Mutating a minibinder against a viral OTU domain

The target is the OTU domain of the non-structural replication polyprotein from Turnip yellow mosaic virus.

Target sequence: SSQLLPAPLTNDPTAIGPVLPFEELHPRRYPENTATFLTRLRSLPSNHLPQPTLNCLLSAVSDQTKVSEEHLWESLQTILPDSQLSNEETNTLGLSTEHLTALAHLYNFQATVYSDRGPILFGPSDTIKRIDITHTTGPPSHFSPGKRLLGS

Starting minibinder: SEEELEEFREIQEAMLSVIKRMMREKETRRRVELRWDVFKMMLNFFVESPEQRRMKNEFVKRVNRMIEEHFRRNGQ

A model of the two together, with the target as the first chain:
């Protein structure tokens, strides 16, 4: 019997979410982007954006990676522009696939997100570390650590 | 190559400038150390050669001492 969702939308390990600043900034992959990375680093503010309240994606990633939520949030502030961290969507829907993909590249893991529409892969495919996250569509939308168990 | 080493050094100097700015602006020890922890992780991720690893190790020692001395002088 199958241990997977009945009709997975994708199980392609090369599936990657939207293009993210971290991948563009990584010297090994995009050496022409070093100047952009340096400019972003030099312009980082000393004042940190507040962490979103009750953020289940950060919690799920923290559970699977053992990186504290505080470090994960600081990482996002380091590599993503403020506009992606302080908008209404961040505050009302929580962190999203853009944030997950950024963390995946920065911490070098690939995430499988198990949703009602099947698993979706985020992050680099050439990494050893793999994490599992379950997404339940809402209201409210919710992320939890680990894979969703399928019936036998 | 010398170009890769120079790029690595430039990244270190940009990171150092950020940490120094945070200390000048009187950010808390917790906030400085958190940013620094993330920077250290990024440096480890960027290392591609033994020479870069040596550069990183020396840089980390230097910045660790600078952070510790700064907050010792300021009672934190």

Every structure and binding outcome here is computed rather than measured.

Trial 1. Due to M22→L + M41→F + M42→Y + E48→D in the binder, the predicted interaction is undermined. On helix 2, F41 reaches additional target residues, F22 and L25, while Y42 keeps methionine's partners. The shorter loop residue D48 loses the salt bridge to target R28, and position 22 on helix 1 trades target S46 for H48. No single mutation can be blamed, and the starting design remains the current lead.

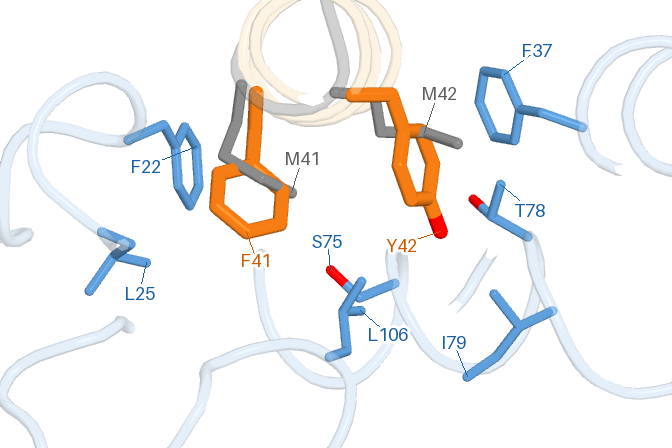
M42→Y + M41→F near target F22, L25, F37 and L106, with old side chains gray, new ones orange and target residues blue. In every panel, a dashed line is a polar contact in that particular model; some don't hold up in repeat predictions, and the text doesn't count them.

Trial 2. One would expect the I11→S variant to bind more weakly than the current lead. Isoleucine on helix 1 rests against target F37 and L38, whereas serine only grazes that surface. A small polar side chain probably leaves this hydrophobic patch poorly covered.

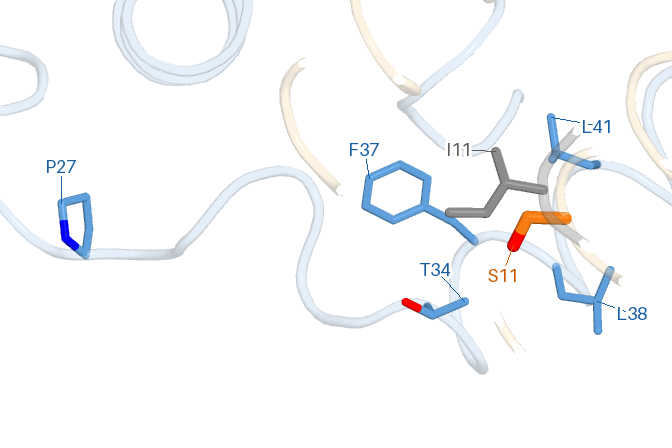
I11→S beside target T34, F37, L38 and L41.

Trial 3. I11→V + M22→S + F46→R + E48→Q versus the current lead: a large predicted advantage to the lead. The variant cannot be placed reliably, so its contacts are unknown. Plausible costs include putting a charge where helix 2's F46 meets target H26, P27 and F37, and removing the charge that pairs with target R28.

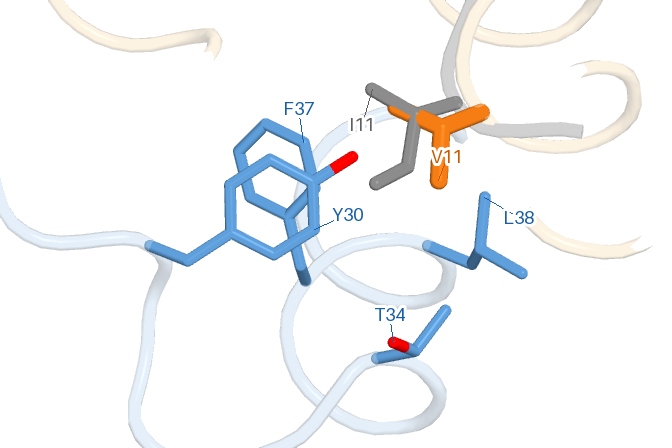
I11→V near target Y30, T34, F37 and L38, with the old binder overlaid on the new pose.

Trial 4. With V18→M, binding drops sharply, per the model. Valine on helix 1 only brushes target L41, R42 and L44, yet replacing it leaves no dependable binding arrangement. Methionine may be too long for this spot.

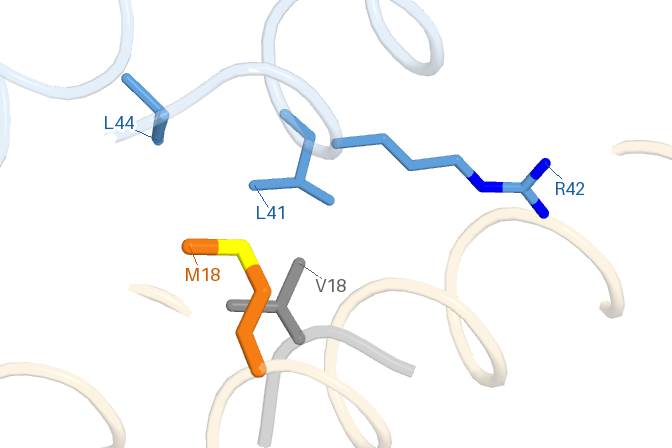
V18→M beside target L41, R42 and L44.

Trial 5. The predicted interface for R35→N is far worse than that of the current lead. Arginine reaches from helix 2 to hydrogen-bond with the target's P45 backbone and form a salt bridge with its E74. Short, neutral asparagine presumably cannot span both, and the binder's placement becomes uncertain.

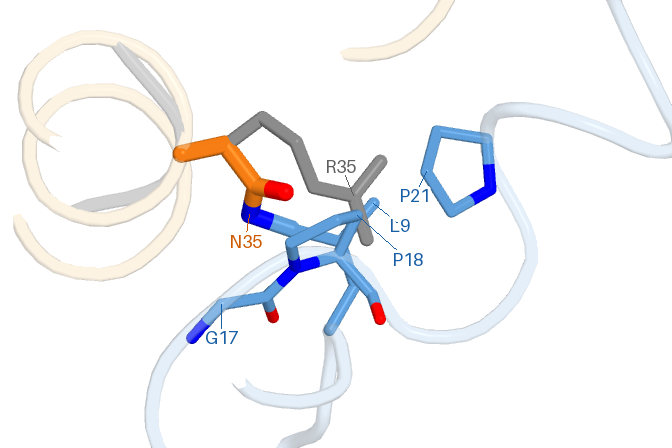
R35→N with target L9, G17, P18 and P21, the old binder overlaid on the new pose.

Trial 6. Due to R35→Y + V38→S, the modelled interaction is severely weakened, again with no trustworthy pose. Tyrosine lacks arginine's charge, and serine removes nonpolar bulk where helix 2 meets target E74 and S75. Losing R35 could be enough to explain this, so serine's share is unknown.

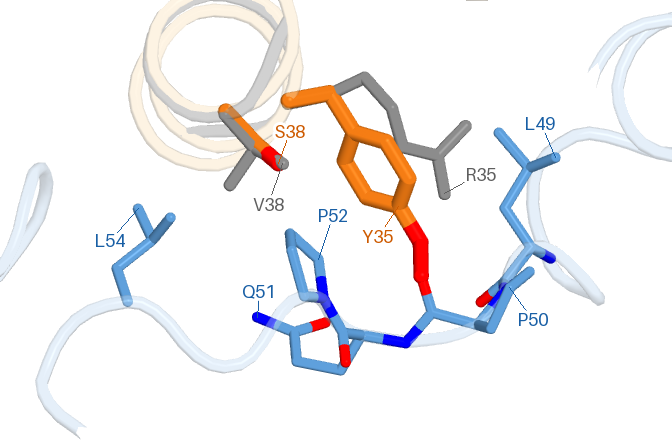
R35→Y + V38→S with target L49, P50, Q51 and P52, the old binder overlaid on the new pose.

Trial 7. The E7→Q + I11→Y + R21→H + F46→L variant is expected to bind more weakly than the current lead. The binder shifts: Y11 adds target L41, Q7 scarcely reaches target T34, and L46 leaves phenylalanine's partners for target F22. On helix 1, H21 lies against target L44 and P45 without arginine's hydrogen bonds to the target backbone, a loss that may contribute.

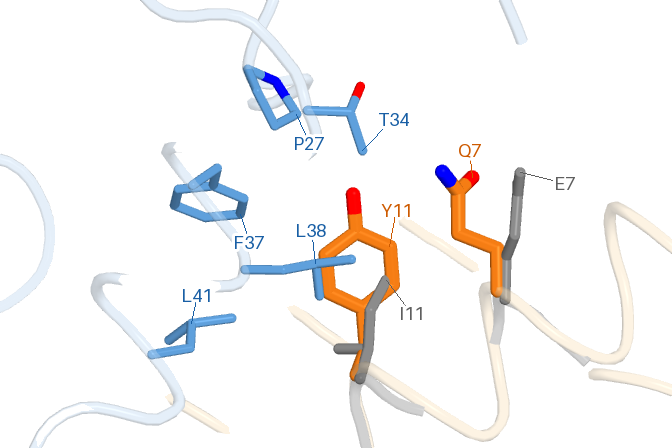
I11→Y + E7→Q near target T34, F37, L38 and L41, with the old binder overlaid on the new pose.

Trial 8. E7→T versus the current lead: the predicted advantage probably goes to the lead. This helix 1 position switches from target T34 to Y30, which binder F8 and I11 also pick up. Meanwhile, helix 2 loses contacts with target H26 and L106, perhaps outweighing those gains.

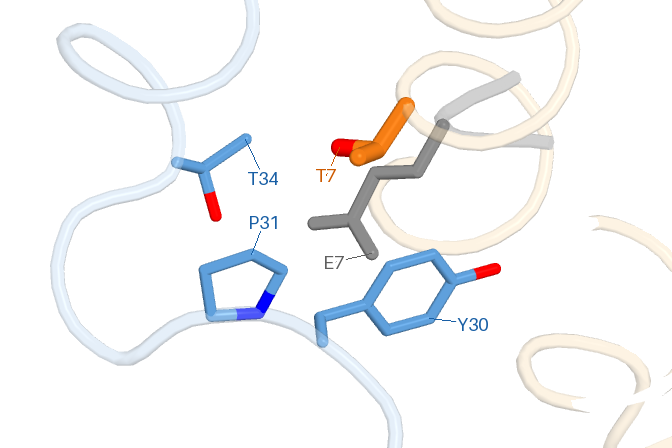
E7→T beside target Y30, P31 and T34.

Trial 9. With L34→I + M41→V, binding rises greatly, per the model. On helix 2, I34 keeps leucine's contacts with target E70, H71 and E74, while V41 retains target L106 and lets go of Y107. The contacts do not explain so large a gain. Less flexible, beta-branched side chains may fit better, though neither mutation is tested alone. The pair is carried forward in the current lead.

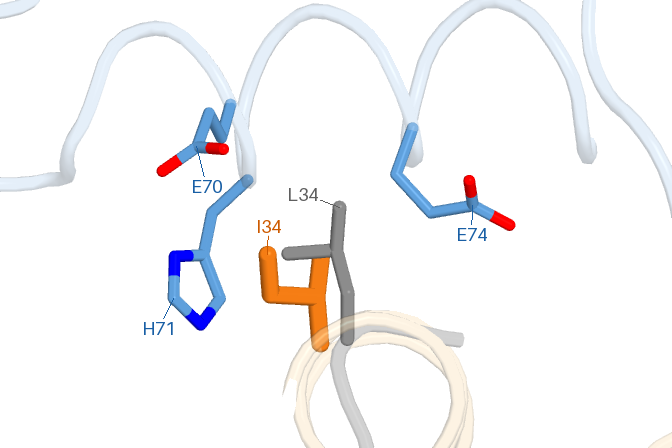
L34→I beside target E70, H71 and E74.

Trial 10. The predicted interface for A14→V is about equal to that of the current lead. Alanine on helix 1 touches target L41, and valine adds target L38 and R42. Nearby binder I11 loses target T34 and F37, however, so the changes may cancel. Alanine stays.

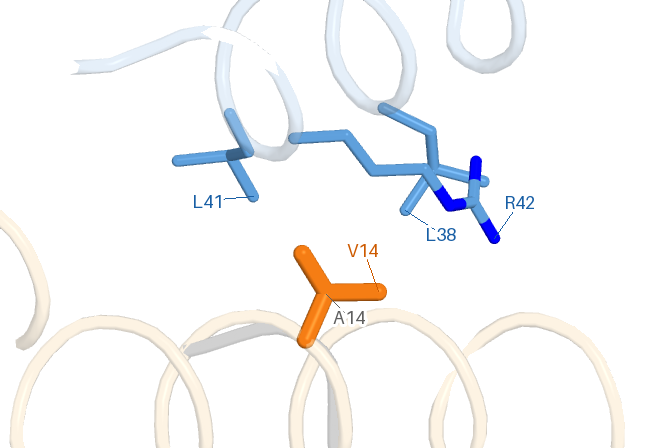
A14→V near target L38, L41 and R42, with the old binder overlaid on the new pose.

Trial 11. Due to R21→I + M22→N + R31→N + F45→M, the predicted interaction is badly undermined. Isoleucine cannot reproduce R21's hydrogen bonds to target L44 and S46, N22 gives up target S46, and N31 on helix 2 loses target H48. The pose shifts, with M45's backbone bonding to target H26. Loosening the hold on the target's L44–H48 loop is a plausible cause.

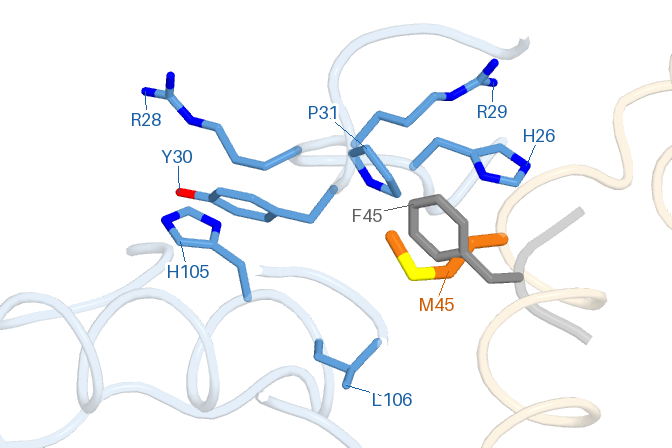
F45→M among target H26, R29, P31 and L106.

Trial 12. One would expect the M42→V variant to bind more tightly than the current lead. Valine on helix 2 keeps target F37 and L106 but gives up T78 and I79. Binder V38 now reaches target T78, and binder E7 hydrogen-bonds to target T34. A compact side chain may let the helices settle better. This variant becomes the current lead.

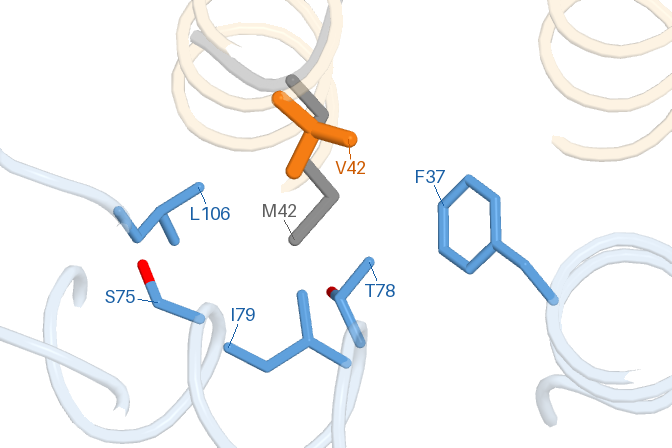
M42→V among target F37, T78, I79 and L106.

Trial 13. R31→Q + F45→N + K56→Y + N57→D versus the current lead: roughly a tie in predicted binding. Q31 keeps a hydrogen bond to target H48 but loses the links to target S46 and E74. On helix 2, N45 exchanges packing against target H105 and L106 for a hydrogen bond to the L106 backbone, possibly compensating. Positions 56 and 57 on helix 3 make no lasting target contact before or after. None of these mutations is kept.

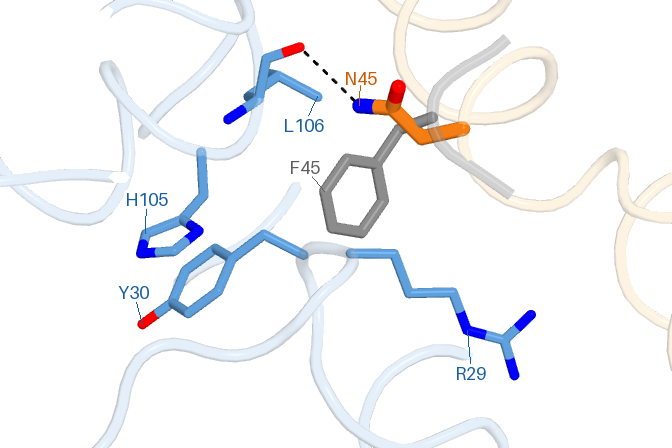
F45→N near target R29, Y30, H105 and L106.

Trial 14. With E3→R + V18→N + R30→K + F45→N, binding rises slightly, per the model. Where valine made little contact, N18 hydrogen-bonds to the target backbone at L41 and L44. N45 again bonds to the target's L106 backbone. K30 on helix 2 preserves the salt bridge to target E70, and position 3 on helix 1 stays off the interface. The two amides seem well suited to exposed backbone, but their effects are not separated. All four mutations enter the current lead.

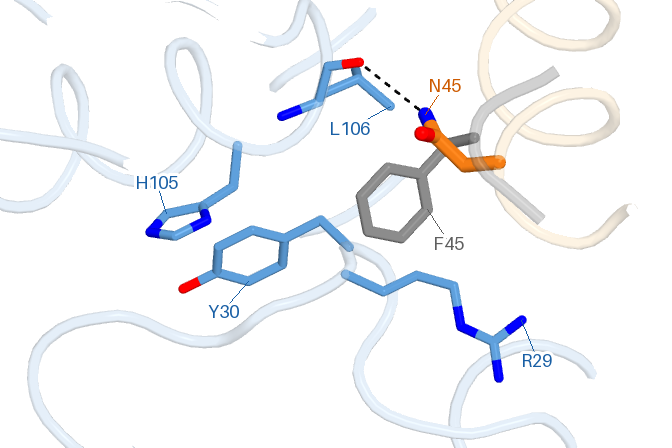
F45→N with target R29, Y30, H105 and L106.

Trial 15. The predicted interface for I11→P + E27→N + R31→H + F39→L is worse than that of the current lead. P11 loses target T34 and may distort helix 1, while loop residue N27 only skims target S46. H31 replaces the salt bridge to target E74 with a hydrogen bond. On helix 2, L39 keeps target L41 but misses L44 and T78, which the larger ring reached. Any of these could contribute.

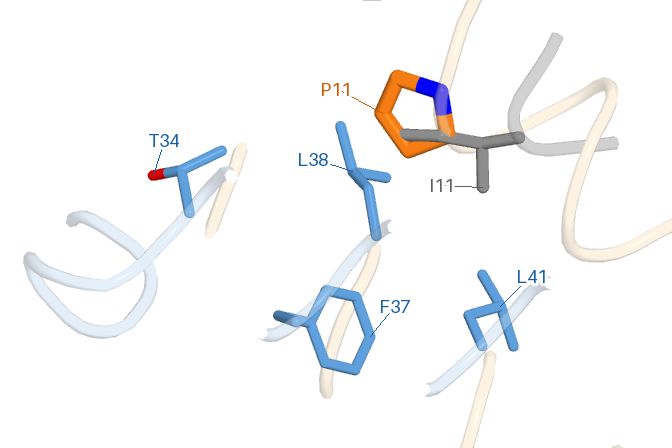
I11→P beside target T34, F37, L38 and L41.

Trial 16. Due to N18→M, the modelled interaction is weakened. Methionine touches target L44, but its side chain cannot donate asparagine's hydrogen bonds to the target backbone. Together with trial 4, this suggests that position 18 suits a short side chain, preferably a donor.

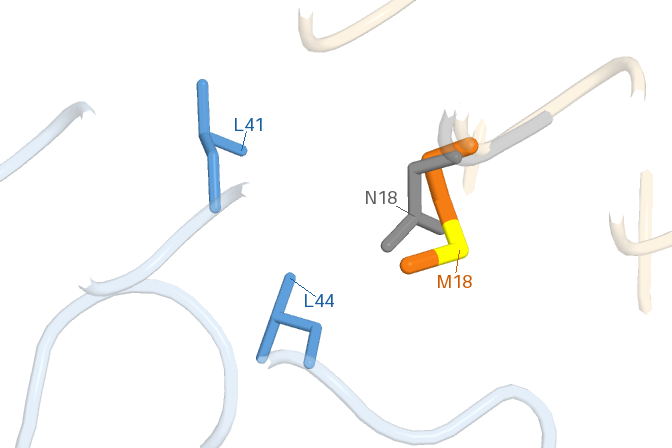
N18→M beside target L41 and L44.

Trial 17. One would expect the M66→L variant to bind about as tightly as the current lead. Neither side chain on helix 3 steadily contacts the target, which probably explains why this conservative swap matters little. Methionine stays.

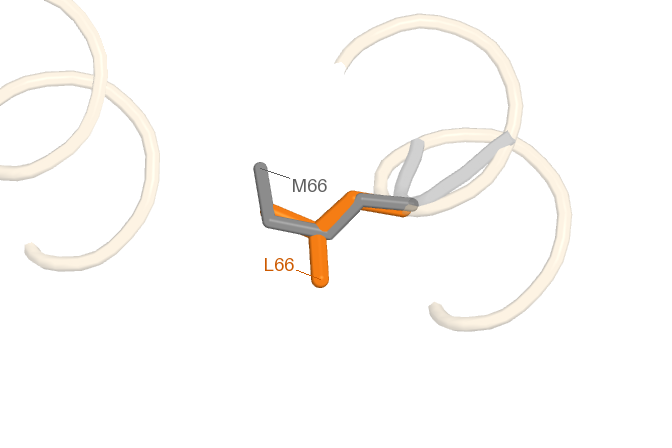
M66→L, with no target residue close enough to be drawn.

The best design overall comes from trial 14 and is predicted to bind far better than the start. It carries E3→R + V18→N + R30→K + L34→I + M41→V + M42→V + F45→N.

Final sequence: SERELEEFREIQEAMLSNIKRMMREKETRKRVEIRWDVFKVVLNNFVESPEQRRMKNEFVKRVNRMIEEHFRRNGQ

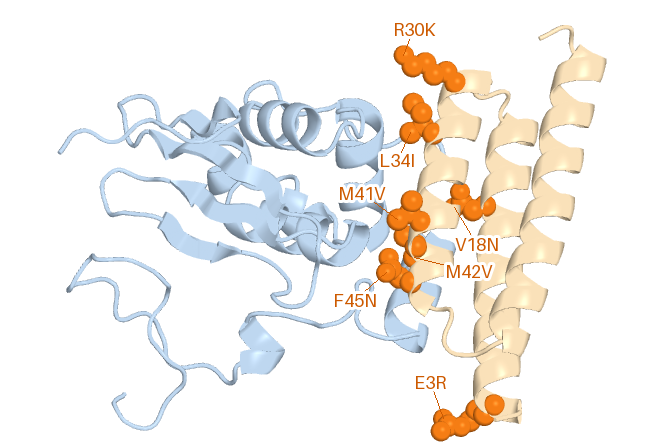
The final complex, with the target pale blue, the binder pale orange and side chains that differ from the start as orange spheres.

The predictions favor a binder whose first two helices cover the target's hydrophobic surface. Binder I11, A14, M15, F39 and F46 gather around target F37, L38 and L41. Along helix 2, compact branched side chains are preferred: I34 and V38 against the target helix bearing H71 and E74, V41 against target L106, and V42 against target F37. The benefit of V42 is seen alone, and that of I34 and V41 only as a pair.

Around this core, the predictions favor arginine at binder position 35, linking the target's P45 backbone to its E74. With less direct evidence, they also favor hydrogen-bond donors facing target backbone (binder N18, R21, R31 and N45) and a positive charge at position 30 beside target E70. They disfavor serine at 11, methionine at 18, asparagine at 35 and probably threonine at 7, along with combinations that strip hydrogen bonds from the target's L44–H48 loop. Added bulk and extra contacts do not by themselves promise tighter predicted binding.